# Fitting a minibinder to the strands of a Nocardia cupin

The surface this binder covered was built mostly from beta strands, with leucines, valines and aromatic rings bordered by several arginines. It belonged to a cupin domain-containing protein from Nocardia.

Target sequence: MGRRAFILRQTIIEPGGSSGWHYHDGTLFVLVARGTLDHPGADCAPVTYRRWRVFREPSGPRYPHVARNIGTEPVLLCVLYVTPVGSPLSRSVPPPK

Starting 80-residue minibinder: DEEDSEYFKLIKKALKKAYELFKDNKSSFYIVIELDPDGDIIVLIVDDKTGEVLAKKKISANFDEEVVDKAFRLFDKAIQ

Folding the sequences together gives this model.
Amino acid sequence: MGRRAFILRQTIIEPGGSSGWHYHDGTLFVLVARGTLDHPGADCAPVTYRRWRVFREPSGPRYPHVARNIGTEPVLLCVLYVTPVGSPLSRSVPPPK
Amino acid sequence: DEEDSEYFKLIKKALKKAYELFKDNKSSFYIVIELDPDGDIIVLIVDDKTGEVLAKKKISANFDEEVVDKAFRLFDKAIQ
């Protein structure tokens, strides 16, 4: 059984900004602390999270997603990562077809 | 997901507490909580820009809300 890290991190996405498409080696829990987050997954269906929403991101390469700010104010995220010790925070992938 | 579970309630509380600590701070630090192989908990405060470990503390306790509170106190101390 591998060691787990619990990482508490703040992320800011400027208007028009994007995380790029990626996935994680572990499960994430995300609080939208400011703004409104545009967060589609692999099927590119629209997914929007308003301020104070908490949601979970599943682990693994089968769950690529992108965090985008299509609004006019900064998006502030507080994130809890539950990942293997030593894993990077994310792994970049090309956009889905 | 079971957003009504006691587990999710604890996570939401921890995230809101983290927001209160981070929002007033211009620094780009994050908190790492690891289980050591001998069962201890290791709390790290890491500079998000450089990856530098700014503070490290070993805590002999079960992973629970008390450990999260101790991690936040270490964060506060490290940024002073």

The binder's first helix lay across target Phe29, Leu31, Trp52, Cys78 and Leu80, while its first strand made backbone hydrogen bonds with target Phe6 and Leu8. All structures here were predicted, and the binding outcomes were computed from them rather than measured.

Each mutant was compared with the parent sequence, the best design up to that point, and its mutations were discarded unless noted. Residues belong to the binder unless labelled as the target's.

## Leucine 15 to phenylalanine, tyrosine 19 to phenylalanine, isoleucine 33 to valine, phenylalanine 63 to methionine

For predicted binding to the target, these mutations were very harmful. Leu15 and Tyr19 had seated the first helix on the hydrophobic patch, while Ile33 and Phe63 met target Phe6. The mutant could not be placed reliably, so its contacts were unknown.

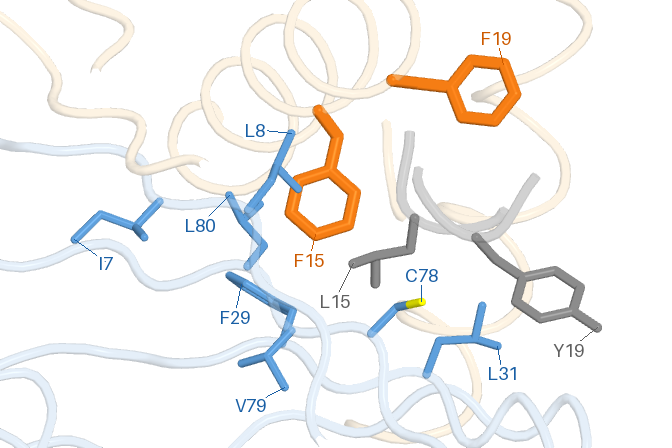
Leucine 15 and tyrosine 19 to phenylalanine, overlaid on the earlier pose, with old side chains gray, new ones orange, and target residues including Phe29, Leu31 and Cys78 blue. These views use one predicted model apiece and draw its polar contacts as dashes; the text goes by what most predictions agree on, which may be fewer bonds.

## Lysine 16 to phenylalanine, lysine 17 to arginine, leucine 44 to lysine

Upon these mutations, the complex was predicted to form far more readily. In the first helix, Lys16 had rested against target Trp52, and Phe16 reached target Leu31 as well. A ring plausibly suited these nonpolar neighbors better than a charge, though it was never tested alone. Positions 17 and 44 made no lasting target contact. This mutant became the parent sequence.

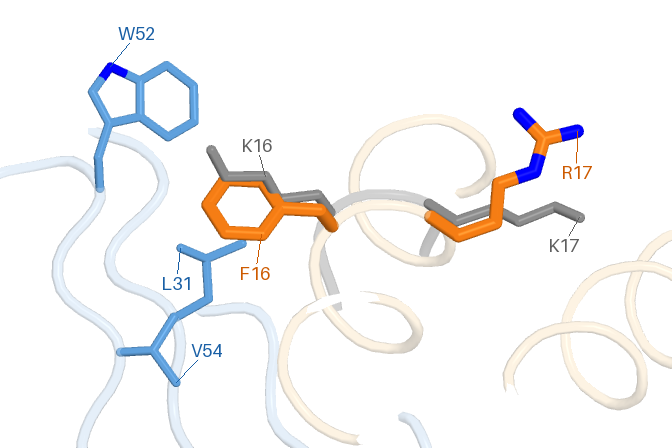
Lysine 16 to phenylalanine and lysine 17 to arginine, with target Leu31, Trp52 and Val54.

## Phenylalanine 29 to tyrosine, leucine 35 to valine, glutamine 80 to asparagine

With these changes, affinity for the target was expected to increase. Leu35 had only grazed target Arg4, whereas Val35 bonded to its backbone and leaned on target Phe6. Valine favors strands, which may have helped extend the pairing, although the other two mutations, both off the interface, could have contributed. All three were carried forward.

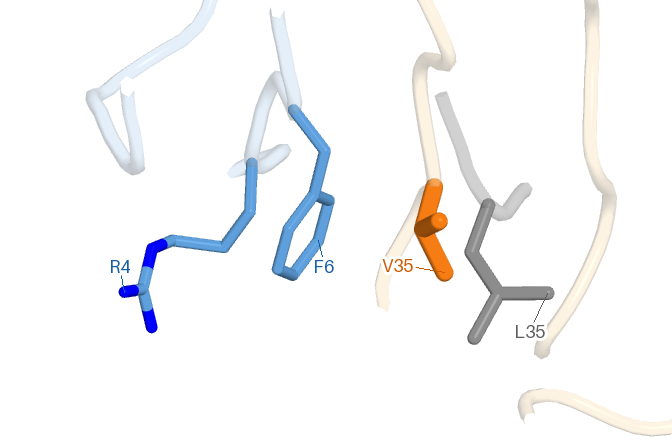
Leucine 35 to valine, with target Arg4 and Phe6.

## Phenylalanine 22 to methionine, serine 27 to valine, glutamate 34 to lysine

For modelled binding, this combination was very damaging. Phe22 had spanned target Leu8, Arg9 and Gln10, but methionine held only the last. Val27 lost the serine's faint touch on target Gln10, and Lys34 reversed a charge beside target Val85.

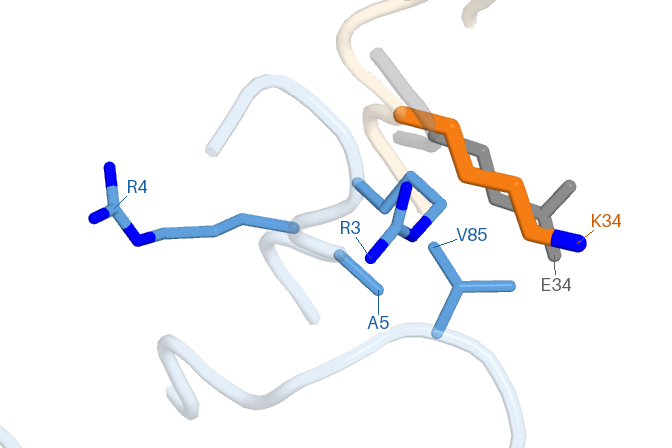
Glutamate 34 to lysine, with target Arg3, Ala5 and Val85.

## Glutamate 3 to arginine, tyrosine 30 to valine, valine 32 to lysine

After these mutations, the modelled complex formed much less readily. On the first strand, Tyr30 had covered target Ile7 and Arg9, and the smaller valine reached only the arginine. Lys32 still touched target Ile7, probably a poor partner for a charged residue. Position 3 stayed off the interface.

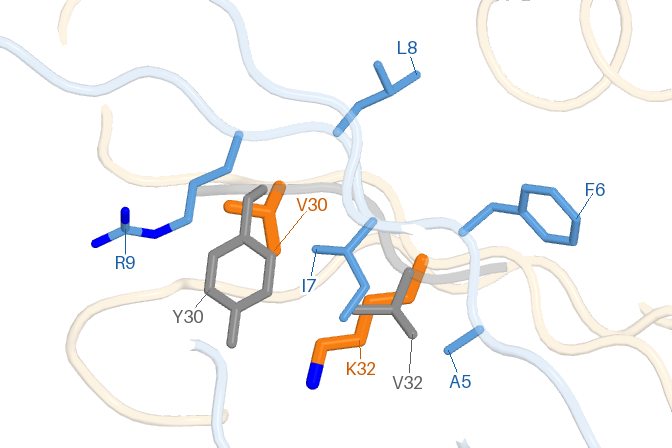
Tyrosine 30 to valine and valine 32 to lysine, with target Ile7 and Arg9.

## Glutamate 2 to glutamine, leucine 15 to valine, isoleucine 31 to arginine, valine 32 to isoleucine

In this mutant, affinity was predicted to fall sharply. The mutations removed Glu2's salt bridge to target Arg56, shortened the central Leu15, and put a charge where Ile31 had paired with target Leu8. No dependable bound arrangement emerged to show which mattered.

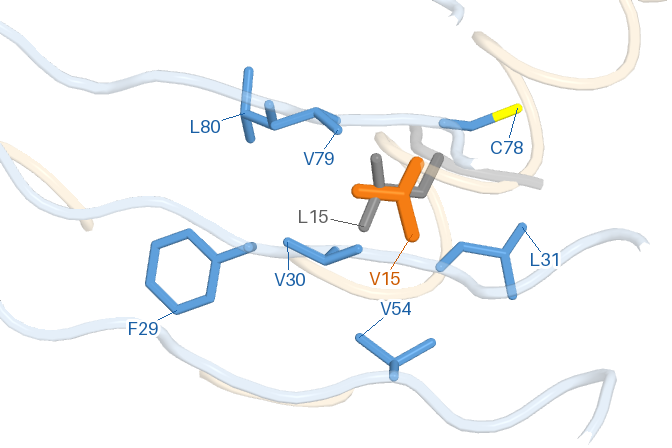
Leucine 15 to valine, with target Phe29, Leu31 and Leu80.

## Glutamate 2 to glycine, isoleucine 31 to glutamine, aspartate 48 to proline

For computed binding, these changes were highly detrimental. Gln31 lost the backbone bond to target Leu8, and the salt bridges from Glu2 to target Arg56 and from Asp48 to target Arg9 disappeared. Both looser strand pairing and lost charge pairing may have contributed.

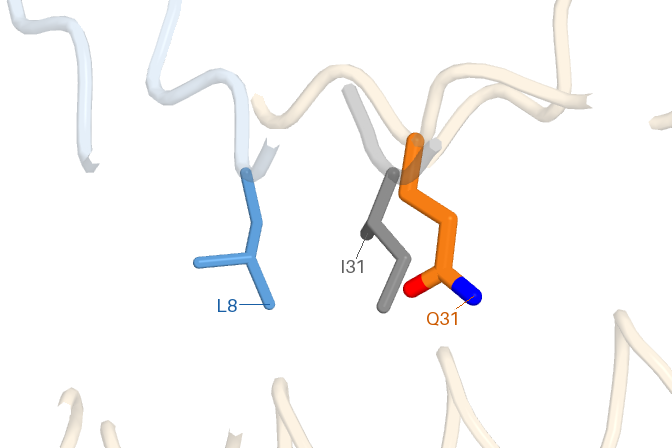
Isoleucine 31 to glutamine, with target Leu8.

## Lysine 12 to leucine, leucine 15 to valine, isoleucine 33 to leucine

Upon these substitutions, the predicted complex formed far less readily. Leu15 had nestled among target Phe29, Leu31, Cys78, Val79 and Leu80, but valine retained only target Leu31. Leu12 and Leu33 preserved their predecessors' contacts, making the shortened side chain at 15 the likeliest cause.

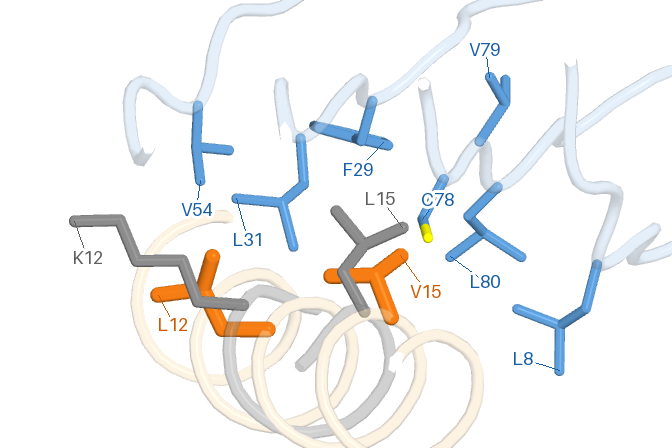
Leucine 15 to valine and lysine 12 to leucine, with target Phe29, Leu31 and Val54.

## Tyrosine 19 to glutamate, phenylalanine 22 to tyrosine, glutamate 34 to arginine, phenylalanine 63 to methionine

Given these mutations, affinity was expected to decrease greatly. Glu19 lost the tyrosine's contacts with target Ala33 and Leu76 and brought a presumably unwelcome charge against target Leu31. Tyr22 let go of target Arg9, Arg34 moved from target Val85 to target Ala5, and Met63 stayed on target Phe6.

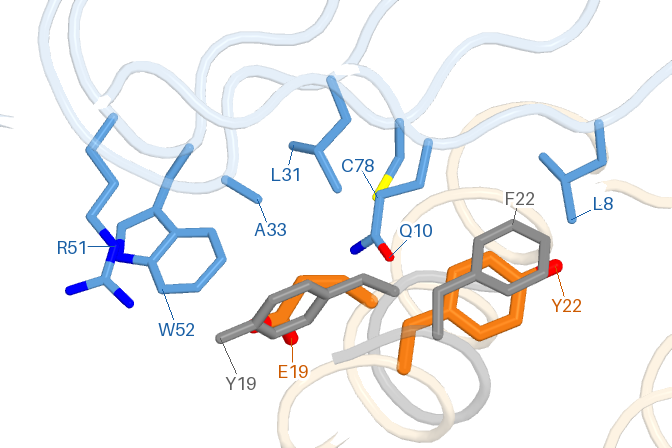
Tyrosine 19 to glutamate and phenylalanine 22 to tyrosine, with target Leu8, Leu31 and Trp52.

## Leucine 15 to phenylalanine, isoleucine 31 to methionine, glutamate 34 to glutamine

For predicted binding, this trio was very harmful. All three gained contacts, with Phe15 additionally reaching target Leu8, Val30 and Val54. However, Tyr19 left target Leu76 and Cys78, and Val35 lost its backbone bond to target Arg4. The bulkier ring may have unseated other parts of the interface.

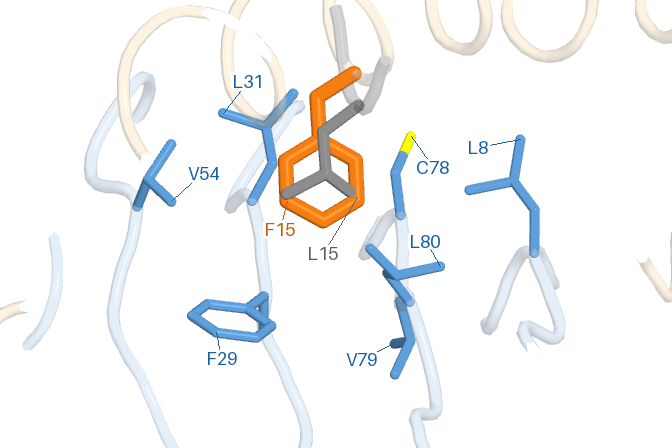
Leucine 15 to phenylalanine, with target Leu8, Phe29 and Val54.

## Isoleucine 11 to leucine, tyrosine 19 to phenylalanine, aspartate 48 to glycine

With these mutations, the complex was computed to form much less readily. Phe19 kept the tyrosine's packing, and Leu11 added target Phe6 to its neighbors. The visible loss was the salt bridge from Asp48, in a loop, to target Arg9, which may explain only part of the decline.

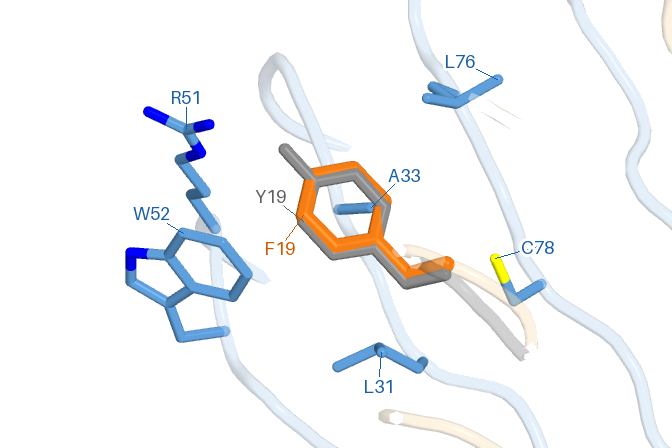
Tyrosine 19 to phenylalanine, with target Ala33, Trp52 and Leu76.

## Phenylalanine 16 to tryptophan, tyrosine 30 to histidine, glutamate 34 to leucine

Following these changes, predicted affinity dropped steeply. Trp16 and His30 kept the same partners as the rings they replaced, while Leu34 traded target Val85 for target Ala5. Nearby, Tyr19 slipped off target Leu76 and Cys78, perhaps nudged by the larger tryptophan.

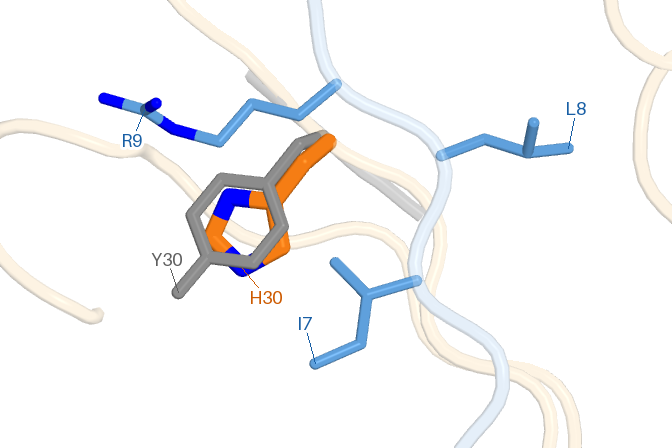
Tyrosine 30 to histidine, with target Ile7, Leu8 and Arg9.

## Isoleucine 33 to aspartate, aspartate 36 to tyrosine, proline 37 to methionine, phenylalanine 63 to histidine

For modelled binding, this set was severely damaging. The strand pairing slid out of register: Asp33 bonded to target Arg4 instead of target Phe6, and Ile31 to target Phe6 instead of target Leu8. Asp33's new salt bridge with that arginine may have encouraged the shift. Positions 36, 37 and 63 all lost their hold on the target.

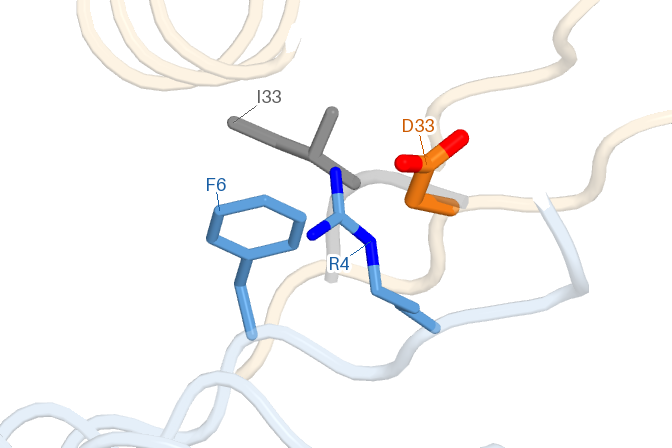
Isoleucine 33 to aspartate, with target Arg4 and Phe6 and the old binder overlaid on the new pose.

## Tyrosine 30 to tryptophan, valine 35 to lysine, phenylalanine 72 to isoleucine

Upon these mutations, the complex was expected to form far less readily. Trp30 additionally reached target Leu89, but Lys35 gave up the backbone bond to target Arg4 and the contact with target Phe6. From the second helix, Ile72 only skimmed target Leu8, where phenylalanine had packed. The losses apparently outweighed the gains.

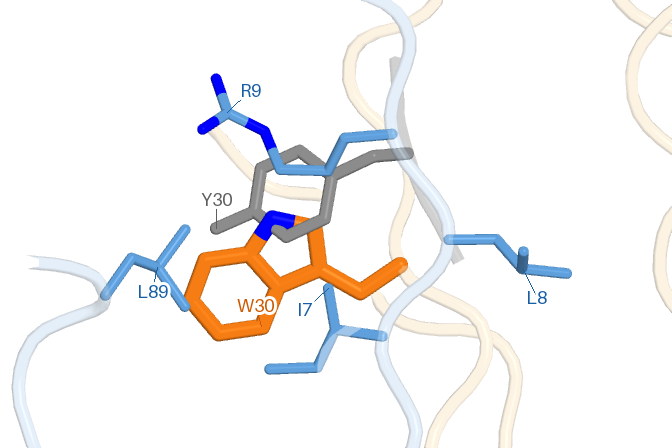
Tyrosine 30 to tryptophan, with target Ile7, Arg9 and Leu89.

## Leucine 15 to valine, phenylalanine 16 to tyrosine, tyrosine 19 to histidine, phenylalanine 63 to methionine

In this mutant, computed affinity decreased greatly. Val15 fell short of target Phe29 and Val79, His19 of target Leu76, and Met63 of target Phe6. Tyr16 gained a hydrogen bond to the backbone of target Trp52, seemingly too little to offset the thinner hydrophobic packing.

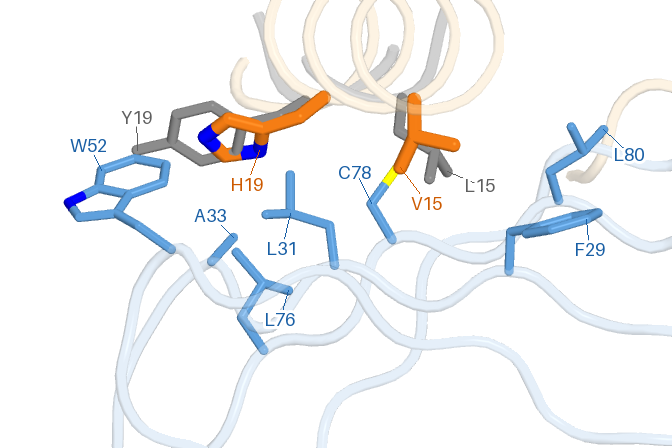
Tyrosine 19 to histidine and leucine 15 to valine, with target Phe29, Trp52 and Leu76.

## Tyrosine 7 to histidine, lysine 12 to arginine, glutamate 34 to glutamine

For predicted binding, these modest substitutions were very costly. His7 lost the tyrosine's glancing contacts, while Arg12 remained on target Val54. Gln34 shifted from target Val85 to target Ala5, and Val35 again lost its backbone bond, as in the earlier Gln34 mutant. Glutamate may have helped position this end of the strand.

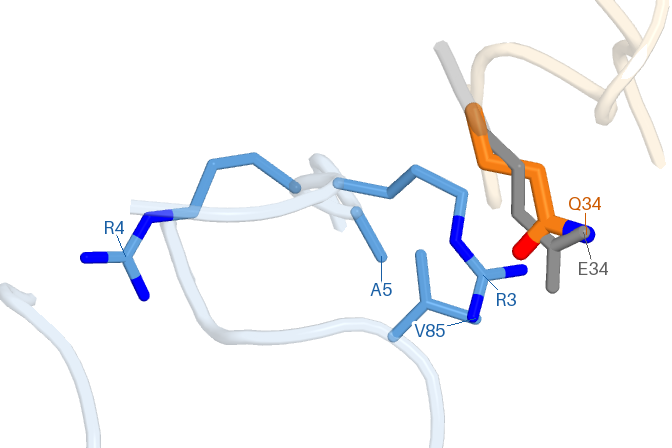
Glutamate 34 to glutamine, with target Arg4, Ala5 and Val85.

## Tyrosine 19 to methionine, tyrosine 30 to isoleucine, glutamate 34 to aspartate, aspartate 36 to tryptophan

After these changes, the modelled complex formed much less readily. Met19 exchanged target Leu76 for target Leu31, and Asp34 left target Val85 for a salt bridge with target Arg3. Positions 30 and 36 kept their partners. These small shifts did not clearly explain so large a decline.

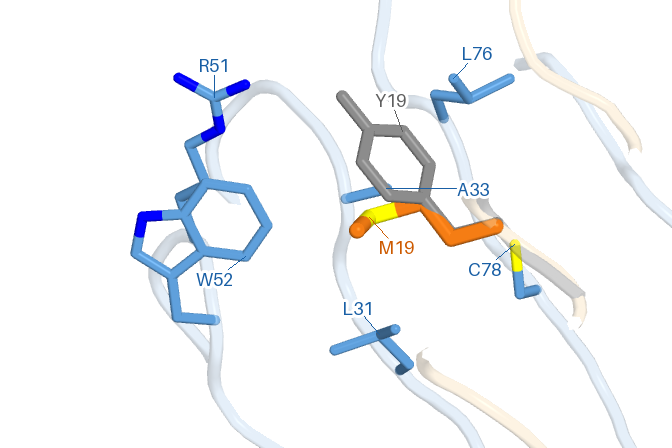
Tyrosine 19 to methionine, with target Leu31, Trp52 and Leu76.

## Lysine 26 to glycine, serine 27 to glycine, alanine 61 to glycine, phenylalanine 75 to tyrosine

With these mutations, affinity was predicted to increase. Gly26 and Gly27 merely brushed target Gln10, and positions 61 and 75 stayed off the interface, so direct contacts explained little. More flexible loops may have let the helix settle, since Ala14 now met target Leu8. This mutant became the parent sequence.

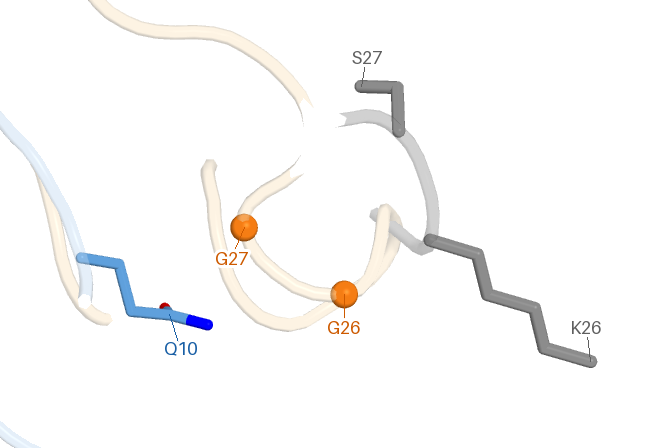
Lysine 26 and serine 27 to glycine, with target Gln10 and the old binder overlaid on the new pose.

## Alanine 18 to leucine, isoleucine 33 to leucine, valine 35 to glutamine

For predicted binding, these mutations were essentially inconsequential. Where alanine had made little contact, Leu18 pressed against target Leu8, Arg9, Gln10 and Cys78. Phe22 lost the first two of those, suggesting an even trade. Leu33 and Gln35 preserved the backbone pairing. The parent sequence was retained.

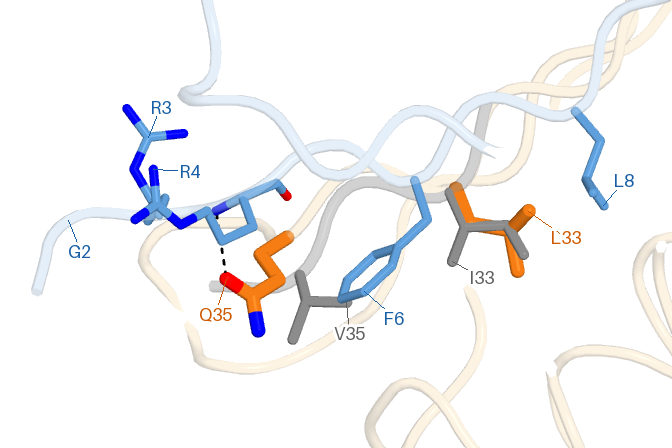
Valine 35 to glutamine and isoleucine 33 to leucine, with target Arg3, Arg4 and Phe6.

## The resulting design

The best design overall was the mutant with the new loop glycines: DEEDSEYFKLIKKALFRAYELFKDNGGSYYIVIEVDPDGDIIVKIVDDKTGEVLAKKKISGNFDEEVVDKAFRLYDKAIN

It carried Phe16, Arg17, Gly26, Gly27, Tyr29, Val35, Lys44, Gly61, Tyr75 and Asn80. Its interface was modelled with confidence, and its predicted binding was far better than the starting design's.

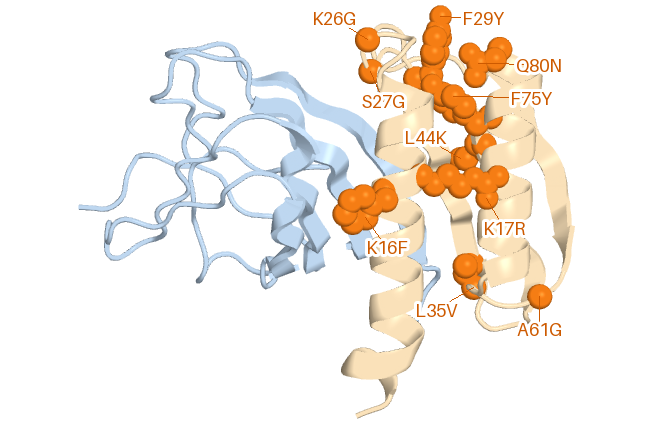
The final complex, with the target pale blue, the binder pale orange, and side chains that differ from the start as orange spheres.

## What this target wants from a binder

Mutations always came in groups, so preferences at single positions are inferences. The predictions favored a hydrophobic helix face, with Phe8 and Ile11 on target Phe29, leucine at 15, and phenylalanine at 16 against target Leu31 and Trp52. The rings of Tyr19 and Phe22 completed that face, while Phe63 and Phe72 covered target Phe6 and Leu8.

They also favored a strand whose positions 31, 33 and 35 paired with the backbone of target Leu8, Phe6 and Arg4. Isoleucine, isoleucine and valine served there, although leucine at 33 and glutamine at 35 were tolerated in one combination. Alongside these, the favored designs kept Tyr30 over target Ile7, Glu34 beside target Val85, and the acidic Asp48 opposite target Arg9.

The predictions argued against shrinking or enlarging Leu15, replacing Tyr19, Tyr30, Glu34 or Asp48, and putting charges at the strand's hydrophobic positions. Added contacts brought no predicted benefit when the strand pairing was lost along the way.